Designing a minibinder against ribosomal silencing factor RsfS

This site on RsfS, the ribosomal silencing factor of a Gammaproteobacteria bacterium, poses a mixed chemical problem. Aromatic and aliphatic side chains from its helices, strands and loops lie among charged residues and exposed backbone groups. A binder has to fit that uneven surface while compensating any polar group it takes away from water.

The target sequence is: MKTRDLLELSLSALNEVKGKDISCLEVSELTDLTDFMVIVTGNTIRQVRALADNLIVSAKRNDVKIIGVEGYSEGDWTLVDLGDLVVHIMLPEARKFYDLEKLWAIHLRADTDQDF

The starting minibinder, 93 residues long, is: SPRPKLSPEELQRLAEELVLAMKEYIEISEARGVEEADASALTDEELESLIEKIERVLEAAKGQPVPLFLEHILADGREVRKILRAERERRRQ

The two are predicted to dock like this:
């Protein structure tokens, strides 16, 4: 499956469960860990788990291998690794603290025009 | 093996320390009217303090089996360290 198709599949699955404030970052030039990061908010631990469940079910239905799932039982921050895409499903407080979008924005700006 | 394995709680604390250091870098830059993080906006003391905080976390995590979420935060930390070290080297020249 192409990375763009995986991204569309994943965004659709998150929207079905009313994931909030969905952000997508292309990180392939910044890290070897994955190509895209998706960050989404669930307002409760139950919703975070439901988002992860629907994403996993949708991925499996399309023959996408689940590389890993972390933080599912705690539910304040669940990570679903789909290989070319990693999805961070977070409660509002965890999302505000880690502020992953802002941290990755440092790298994007640093890579463009900060070197001599 | 030169290092004992860190507990999940210790790894979580490292992630939080690194995030706080990187956020401090961003906040100092923004407070000085820079729209994006800029190491040249740091005082020498701030630059050295941030480098020390970030290096301490990266050294503590070195060689540890880490969950994927921490790998992503460590990757961010290594890039910020690179930026700050480059500025420190520039000031020494």
């Amino acid at each position: 499956m192409k990375t763009r198709d995986l991204l569309e599949l994943s965004l659709s699955a998150l929207n079905e469960v009313k994931g909030k404030d969905i952000s997508c970052l292309e990180v392939s030039e910044l890290t070897d860990l994955t190509d895209f990061m998706v960050i989404v908010t669930g307002n409760t631990i139950r919703q975070v788990r439901a988002l992860a469940d629907n994403l996993i079910v949708s991925a499996k239905r399309n023959d996408v291998k689940i590389i890993g799932v972390e933080g599912y039982s705690e539910g304040d921050w669940t990570l679903v690794d789909l290989g070319d895409l990693v999805v961070h499903i977070m409660l509002p407080e965890a999302r505000k603290f880690y502020d992953l979008e802002k941290l990755w924005a440092i790298h994007l700006r640093a890579d463009t025009d900060q070197d001599f | 093996s030169p290092r004992p394995k860190l507990s999940p709680e210790e790894l979580q604390r490292l992630a939080e320390e690194l995030v706080l250091a990187m956020k401090e870098y961003i906040e100092i830059s923004e407070a000085r009217g820079v729209e994006e993080a800029d190491a040249s906006a740091l005082t020498d003391e701030e630059l050295e303090s941030l480098i020390e905080k970030i290096e301490r976390v990266l050294e503590a995590a070195k060689g540890q089996p880490v969950p994927l979420f921490l790998e992503h935060i460590l990757a961010d930390g290594r890039e910020v360290r690179k930026i700050l070290r480059a500025e420190r080297e520039r000031r020494r020249q």

All structures and outcomes here are computed from models of the binding interface, not measured. The binder starts with helix 1 along the target's helical region from Phe97 to Ile106, and helix 3 running from the target's strands toward its Trp104 and His107. Each new design is made from, and compared with, the best one so far, called the working design.

The first design, p.Ile26Glu + p.Leu68Asp + p.Arg90Glu, gives a large predicted loss. In the starting binder, Ile26 in helix 1 rests against target Lys102 and Ile106, Leu68 in helix 3 meets target Leu79 and Asp81, and Arg90, later in that helix, has no lasting contact. The mutant cannot be placed reliably on the target. Burying carboxylates, one of them beside a target aspartate, is a plausible cost, but no single mutation can be blamed.

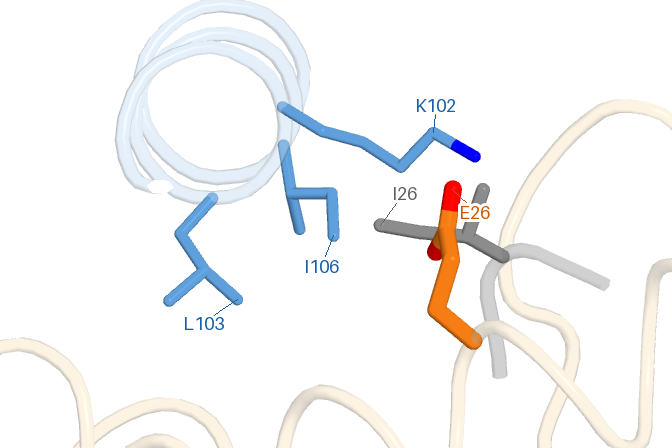
The p.Ile26Glu site, with the old side chain in gray, the new one in orange, and target Lys102, Leu103 and Ile106 in blue. In every panel, a dashed line is a polar contact in that particular model; the text goes by what most predictions agree on, which may be fewer bonds.

With p.Leu20Tyr in helix 1, predicted binding is reduced. Leucine and tyrosine both lean on target Phe97, so the contacts do not explain the difference. The larger, more rigid ring may fit less comfortably, and leucine stays.

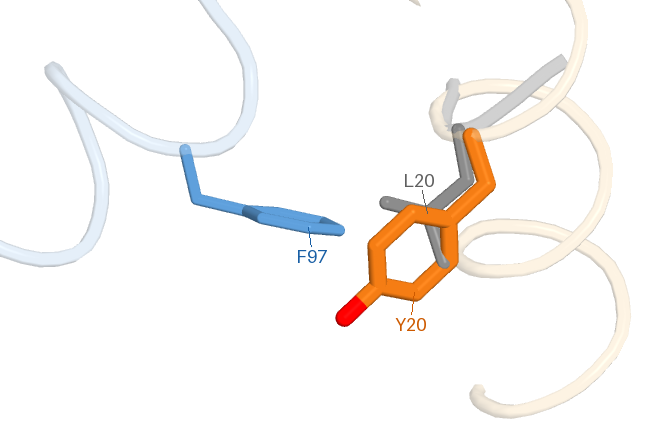
The p.Leu20Tyr site with target Phe97.

The neighboring mutation p.Val19Leu is predicted to be strongly deleterious. Binder Val19 nestles against target Phe97 and Tyr98, whereas the leucine variant yields no dependable model of the complex. Both side chains are hydrophobic, which suggests that the trouble lies in leucine's extra length or different branching. Valine is retained.

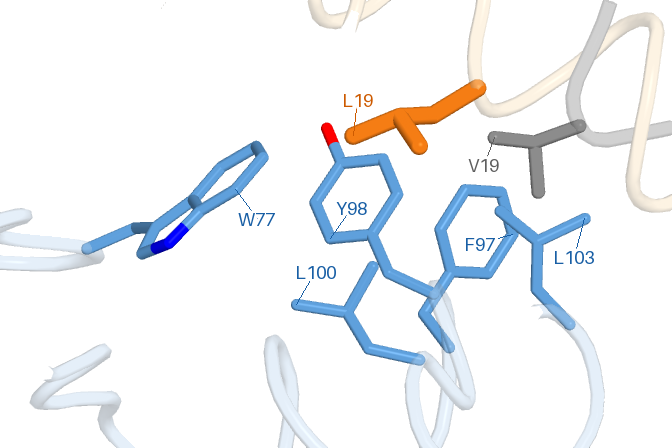
The p.Val19Leu site with target Trp77, Phe97, Tyr98, Leu100 and Leu103.

In helix 3, p.Leu68Ile leaves predicted binding essentially unchanged. Isoleucine preserves the backbone hydrogen bond to target Glu70 and the contacts with target Leu79 and Asp81, and it also presses against Glu70. This position appears to accept either branching pattern, and the mutation is not adopted.

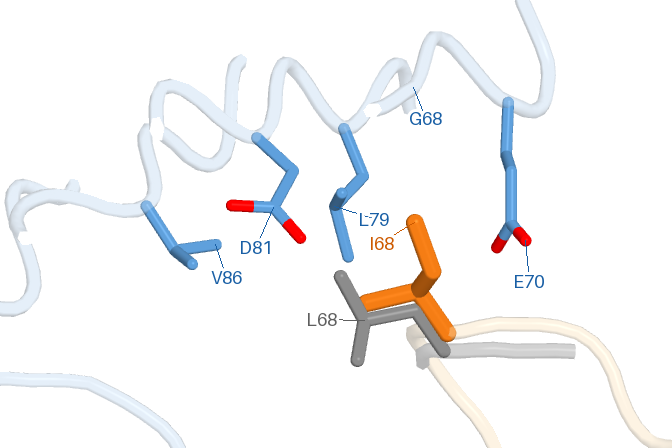
The p.Leu68Ile site with target Glu70, Leu79, Asp81 and Val86.

The helix 1 mutation p.Tyr25Ile is predicted to be neutral. The tyrosine reaches target Ile106, but the shorter isoleucine has no consistent partner. Binder Ala37 and Ile83 now meet that target residue, perhaps making up for the missing ring. The starting sequence remains the working design.

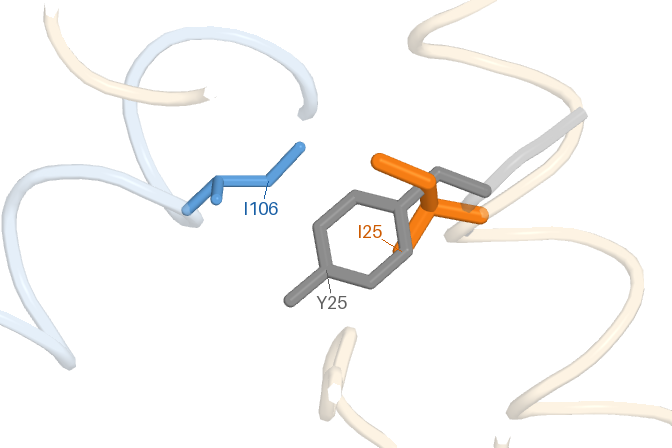
The p.Tyr25Ile site with target Ile106.

A design carrying p.Ile83Trp in helix 3 underperforms by a wide margin in silico and is set aside. Tryptophan touches target Ala110 as isoleucine does, and binder Ala37 gains a contact with target Ile106. However, binder Val80 parts from that same residue, and binder Phe69 loses its backbone hydrogen bond to target Glu70. A change several turns away suggests that the bulky indole shifts how the helix sits.

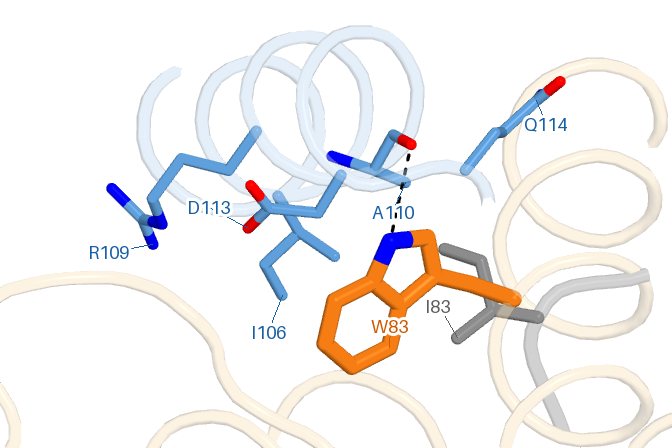
The p.Ile83Trp site with target Ile106, Arg109, Ala110, Asp113 and Gln114.

Earlier in helix 3, p.Phe69Lys brings a predicted gain. The phenylalanine lies against target Trp77 and bonds to target Glu70 through its backbone. Lysine keeps both interactions, extends its packing to target Glu70 and Leu79, and adds a hydrogen bond to the backbone of target Trp77. It probably suits this spot because its methylene groups can cover nonpolar surface while its amino group reaches a polar partner. This becomes the working design.

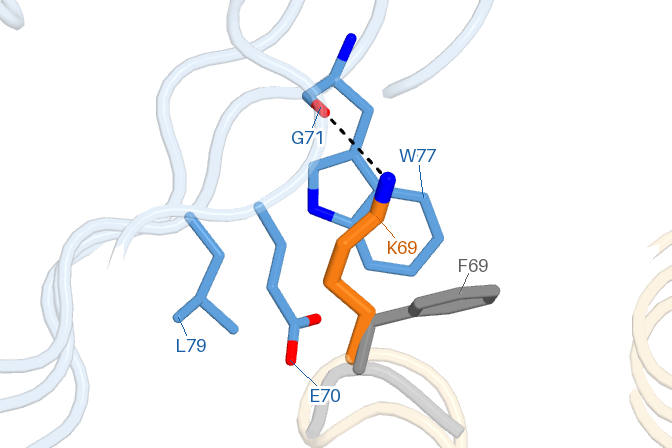
The p.Phe69Lys site with target Glu70, Gly71, Trp77 and Leu79.

On that background, p.Leu68Asn is expected neither to help nor to hurt. Leucine here touches target Leu33, Leu79 and Asp81, while asparagine retains only the backbone hydrogen bond to target Glu70. Binder Leu70 picks up target Trp77, binder Lys69 loses its packing against target Glu70, and binder Asp76 lets go of target Trp104. The even result suggests that side-chain packing at binder position 68 is dispensable or readily offset. Leucine stays.

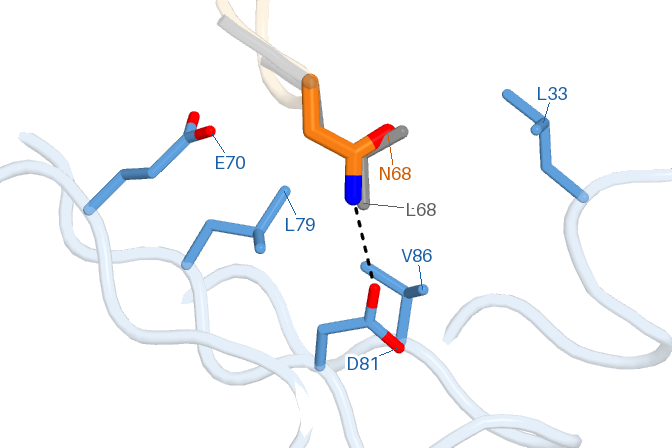
The p.Leu68Asn site with target Leu33, Glu70, Leu79, Asp81 and Val86.

For p.Glu16Asp + p.Leu68Phe + p.Glu79Arg, predicted binding is about unchanged. In helix 1, binder Asp16 maintains the contact with target Phe97 and adds a hydrogen bond to target Tyr98. Binder Phe68 exchanges target Asp81 for Val86. In helix 3, where Glu79 simply rests on target His107, Arg79 also hydrogen bonds to it, touches target Ala110 and forms a salt bridge with target Asp111. The surrounding contacts shift as in the asparagine design, including the loss of those between binder Asp76 and target Trp104. The new polar bonds may only repay such losses and the cost of shedding water, and none of these mutations is kept.

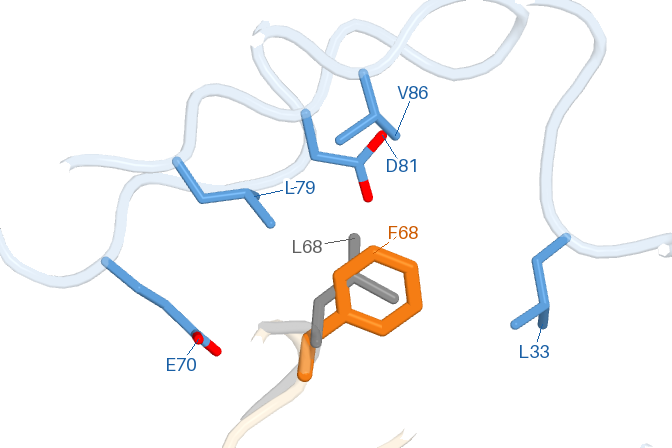
The p.Leu68Phe site with target Leu33, Glu70, Leu79, Asp81 and Val86.

With p.His72Phe in helix 3, the binder outperforms the working design in silico. Histidine at this point contacts target Leu33 and Met37. Phenylalanine holds on to these and also reaches target Thr34, Leu79, Val86, His88 and Trp104, while binder Ala75 settles against that tryptophan. The pocket is largely nonpolar, so a hydrocarbon ring likely fills it without the penalty of burying imidazole nitrogens. Phe72 joins Lys69 in the working design.

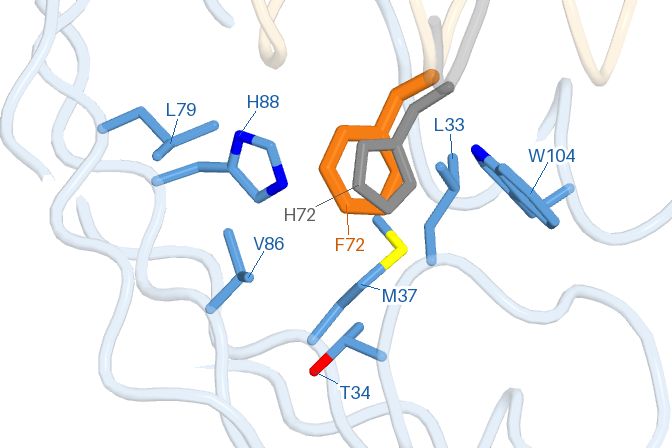
The p.His72Phe site with target Leu33, Thr34, Met37, Leu79, Val86, His88 and Trp104.

The mutation p.Leu68Met gives no appreciable predicted gain or loss. Methionine touches target Leu33 and Leu79, where leucine touches target Leu79 and Asp81, and the backbone hydrogen bond to target Glu70 persists. Such a bond needs no particular side chain, which may explain the tolerance for the uncharged residues tried here. The working design keeps leucine.

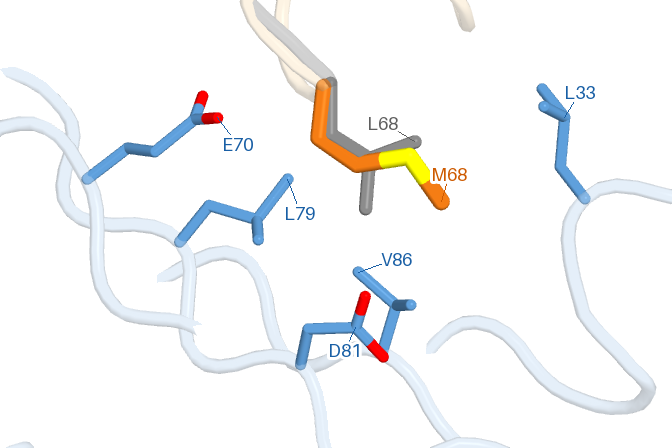
The p.Leu68Met site with target Leu33, Glu70, Leu79, Asp81 and Val86.

In helix 2, p.Lys53Arg is predicted to be neutral. Neither residue engages the target in a sustained way, and the positive charge is conserved, so the interface has little reason to respond. The working design stays as it is.

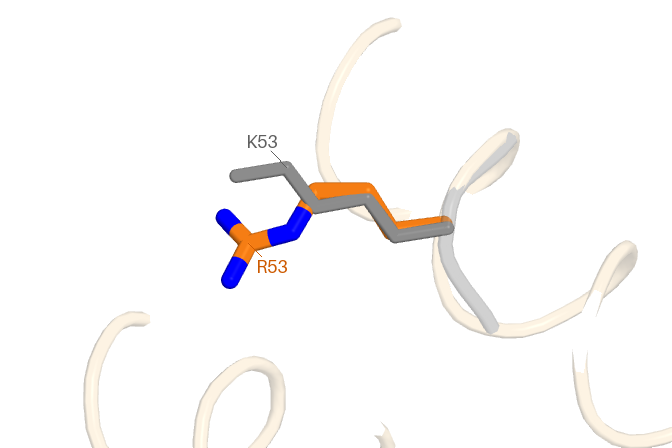
The p.Lys53Arg site, with no target residue near enough to be drawn.

The combination p.Ala37Ser + p.Lys53Arg + p.Asp76Pro improves predicted binding. In a binder loop, Ser37 just grazes target Arg109, where alanine has no regular contact, and binder Arg53 remains off the interface. In helix 3, Pro76 preserves the aspartate's packing against target Leu103 and Trp104 but gives up its hydrogen bonds to target Trp104 and His107. The backbone of binder Phe72 now bonds to that tryptophan, and binder Glu36 takes over from binder Tyr25 against target Ile106.

Proline may suit these nonpolar neighbors better than a carboxylate does. Lacking an amide hydrogen, it could also leave the carbonyl of Phe72, one turn earlier, free to accept the tryptophan's hydrogen bond. This is only an inference: p.Lys53Arg is neutral alone, but the serine and proline are not tested separately. All three mutations are carried forward.

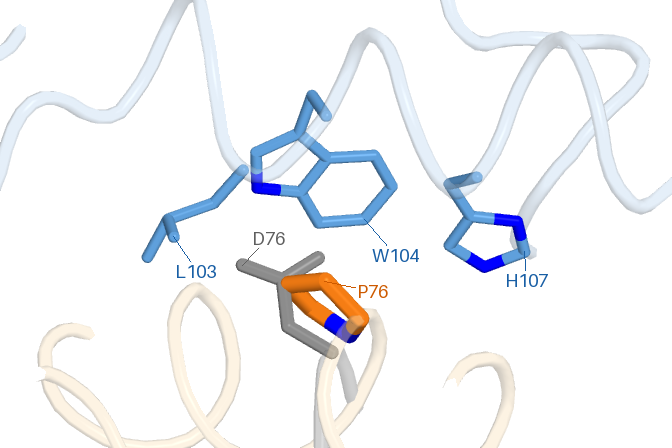
The p.Asp76Pro site with target Leu103, Trp104 and His107.

A design with p.Glu30Gln + p.Glu79Val + p.Lys82Leu performs about as well as the working design in silico. In helix 1, the salt bridge from Glu30 to target Lys102 gives way to a glancing contact. In helix 3, Val79 still rests on target His107, and position 82 has no steady partner before or after. Binder Glu36 also loses touch with target Ile106. The salt bridge seems to contribute little, unless the other changes mask its loss. These mutations are left out.

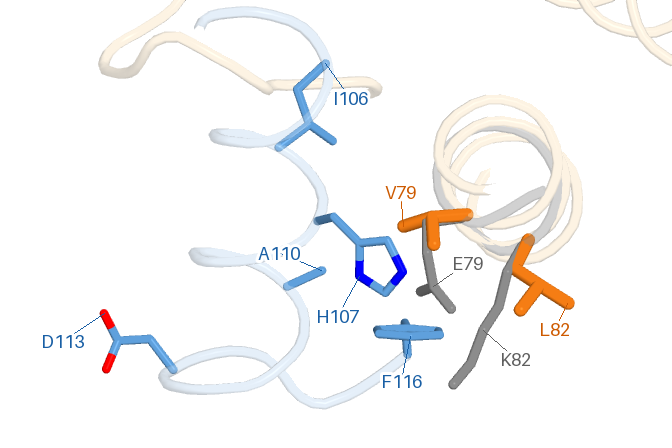
The p.Glu79Val + p.Lys82Leu sites with target Ile106, His107, Ala110, Asp113 and Phe116.

After p.Leu20Val, predicted binding is effectively unchanged. Valine meets target Phe97 as leucine does. Together with the tyrosine result, this suggests that a modest aliphatic side chain suffices here and fits better than a large ring. Leucine is retained.

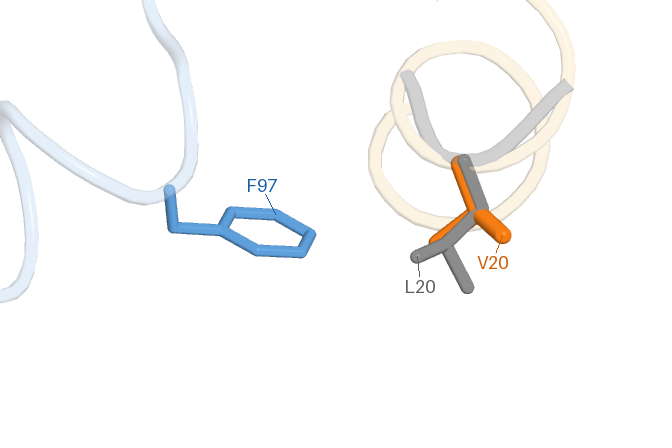
The p.Leu20Val site with target Phe97.

Also in helix 1, p.Lys23Ile is expected to make little difference. Lysine donates hydrogen bonds to the backbone of target Lys96 and Phe97, whereas isoleucine lies against target Lys102 and Leu103. Binder Glu36 also forms a salt bridge with target Arg109. The new interactions apparently balance the lost ones, and lysine stays.

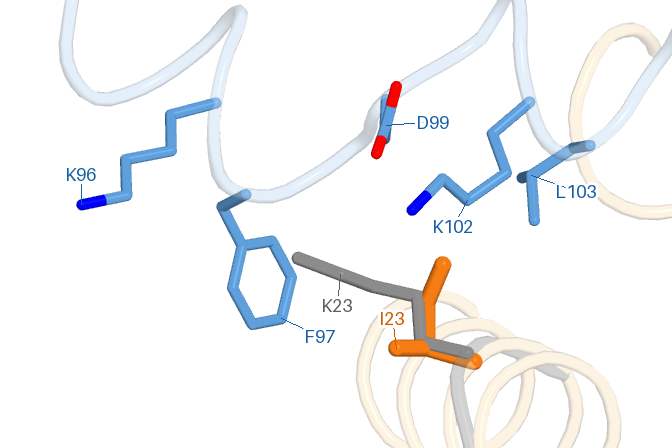
The p.Lys23Ile site with target Lys96, Phe97, Asp99, Lys102 and Leu103.

The best design overall carries p.Ala37Ser + p.Lys53Arg + p.Phe69Lys + p.His72Phe + p.Asp76Pro. It shows a large predicted gain over the start, and its interface is modeled with confidence.

Its sequence is: SPRPKLSPEELQRLAEELVLAMKEYIEISEARGVEESDASALTDEELESLIERIERVLEAAKGQPVPLKLEFILAPGREVRKILRAERERRRQ

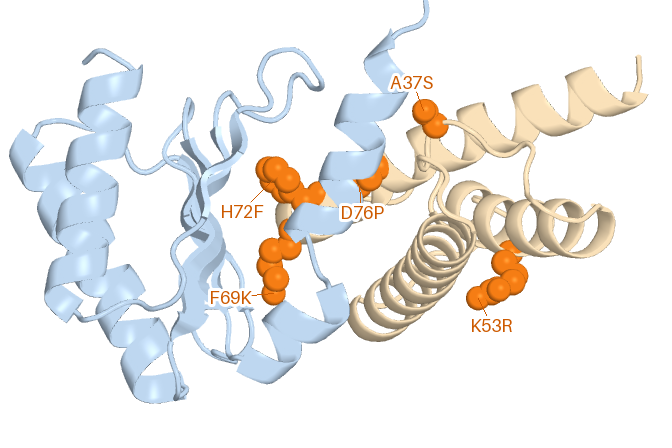
The whole final complex, with the target in pale blue, the binder in pale orange and the side chains that differ from the start as orange spheres.

The predictions favor a binder whose helix 3 combines nonpolar packing with hydrogen bonds involving backbone groups. They prefer phenylalanine at position 72, in the pocket lined by target Leu33, Met37, Leu79, Val86 and Trp104, and lysine at 69, where a long chain with a donor at its tip can both cover target Trp77 and bond to its backbone. The binder backbone at 68 and 69 holds target Glu70, with varied uncharged side chains tolerated at 68. Proline at 76, facing target Leu103 and Trp104, is favored in the company of binder Ser37 and Arg53.

On helix 1, the predictions favor compact aliphatic residues against the target's Phe97 and Tyr98 patch: valine at 19, and leucine or valine at 20. Binder Ile26 covers target Lys102, Leu103 and Ile106, while position 23 accepts either lysine or isoleucine. Designs that remove a salt bridge at binder position 30 or add one at 79 show no net predicted change. The changes to avoid are leucine at 19, large aromatic rings at 20 or 83, and the combined introduction of acidic residues at 26, 68 and 90.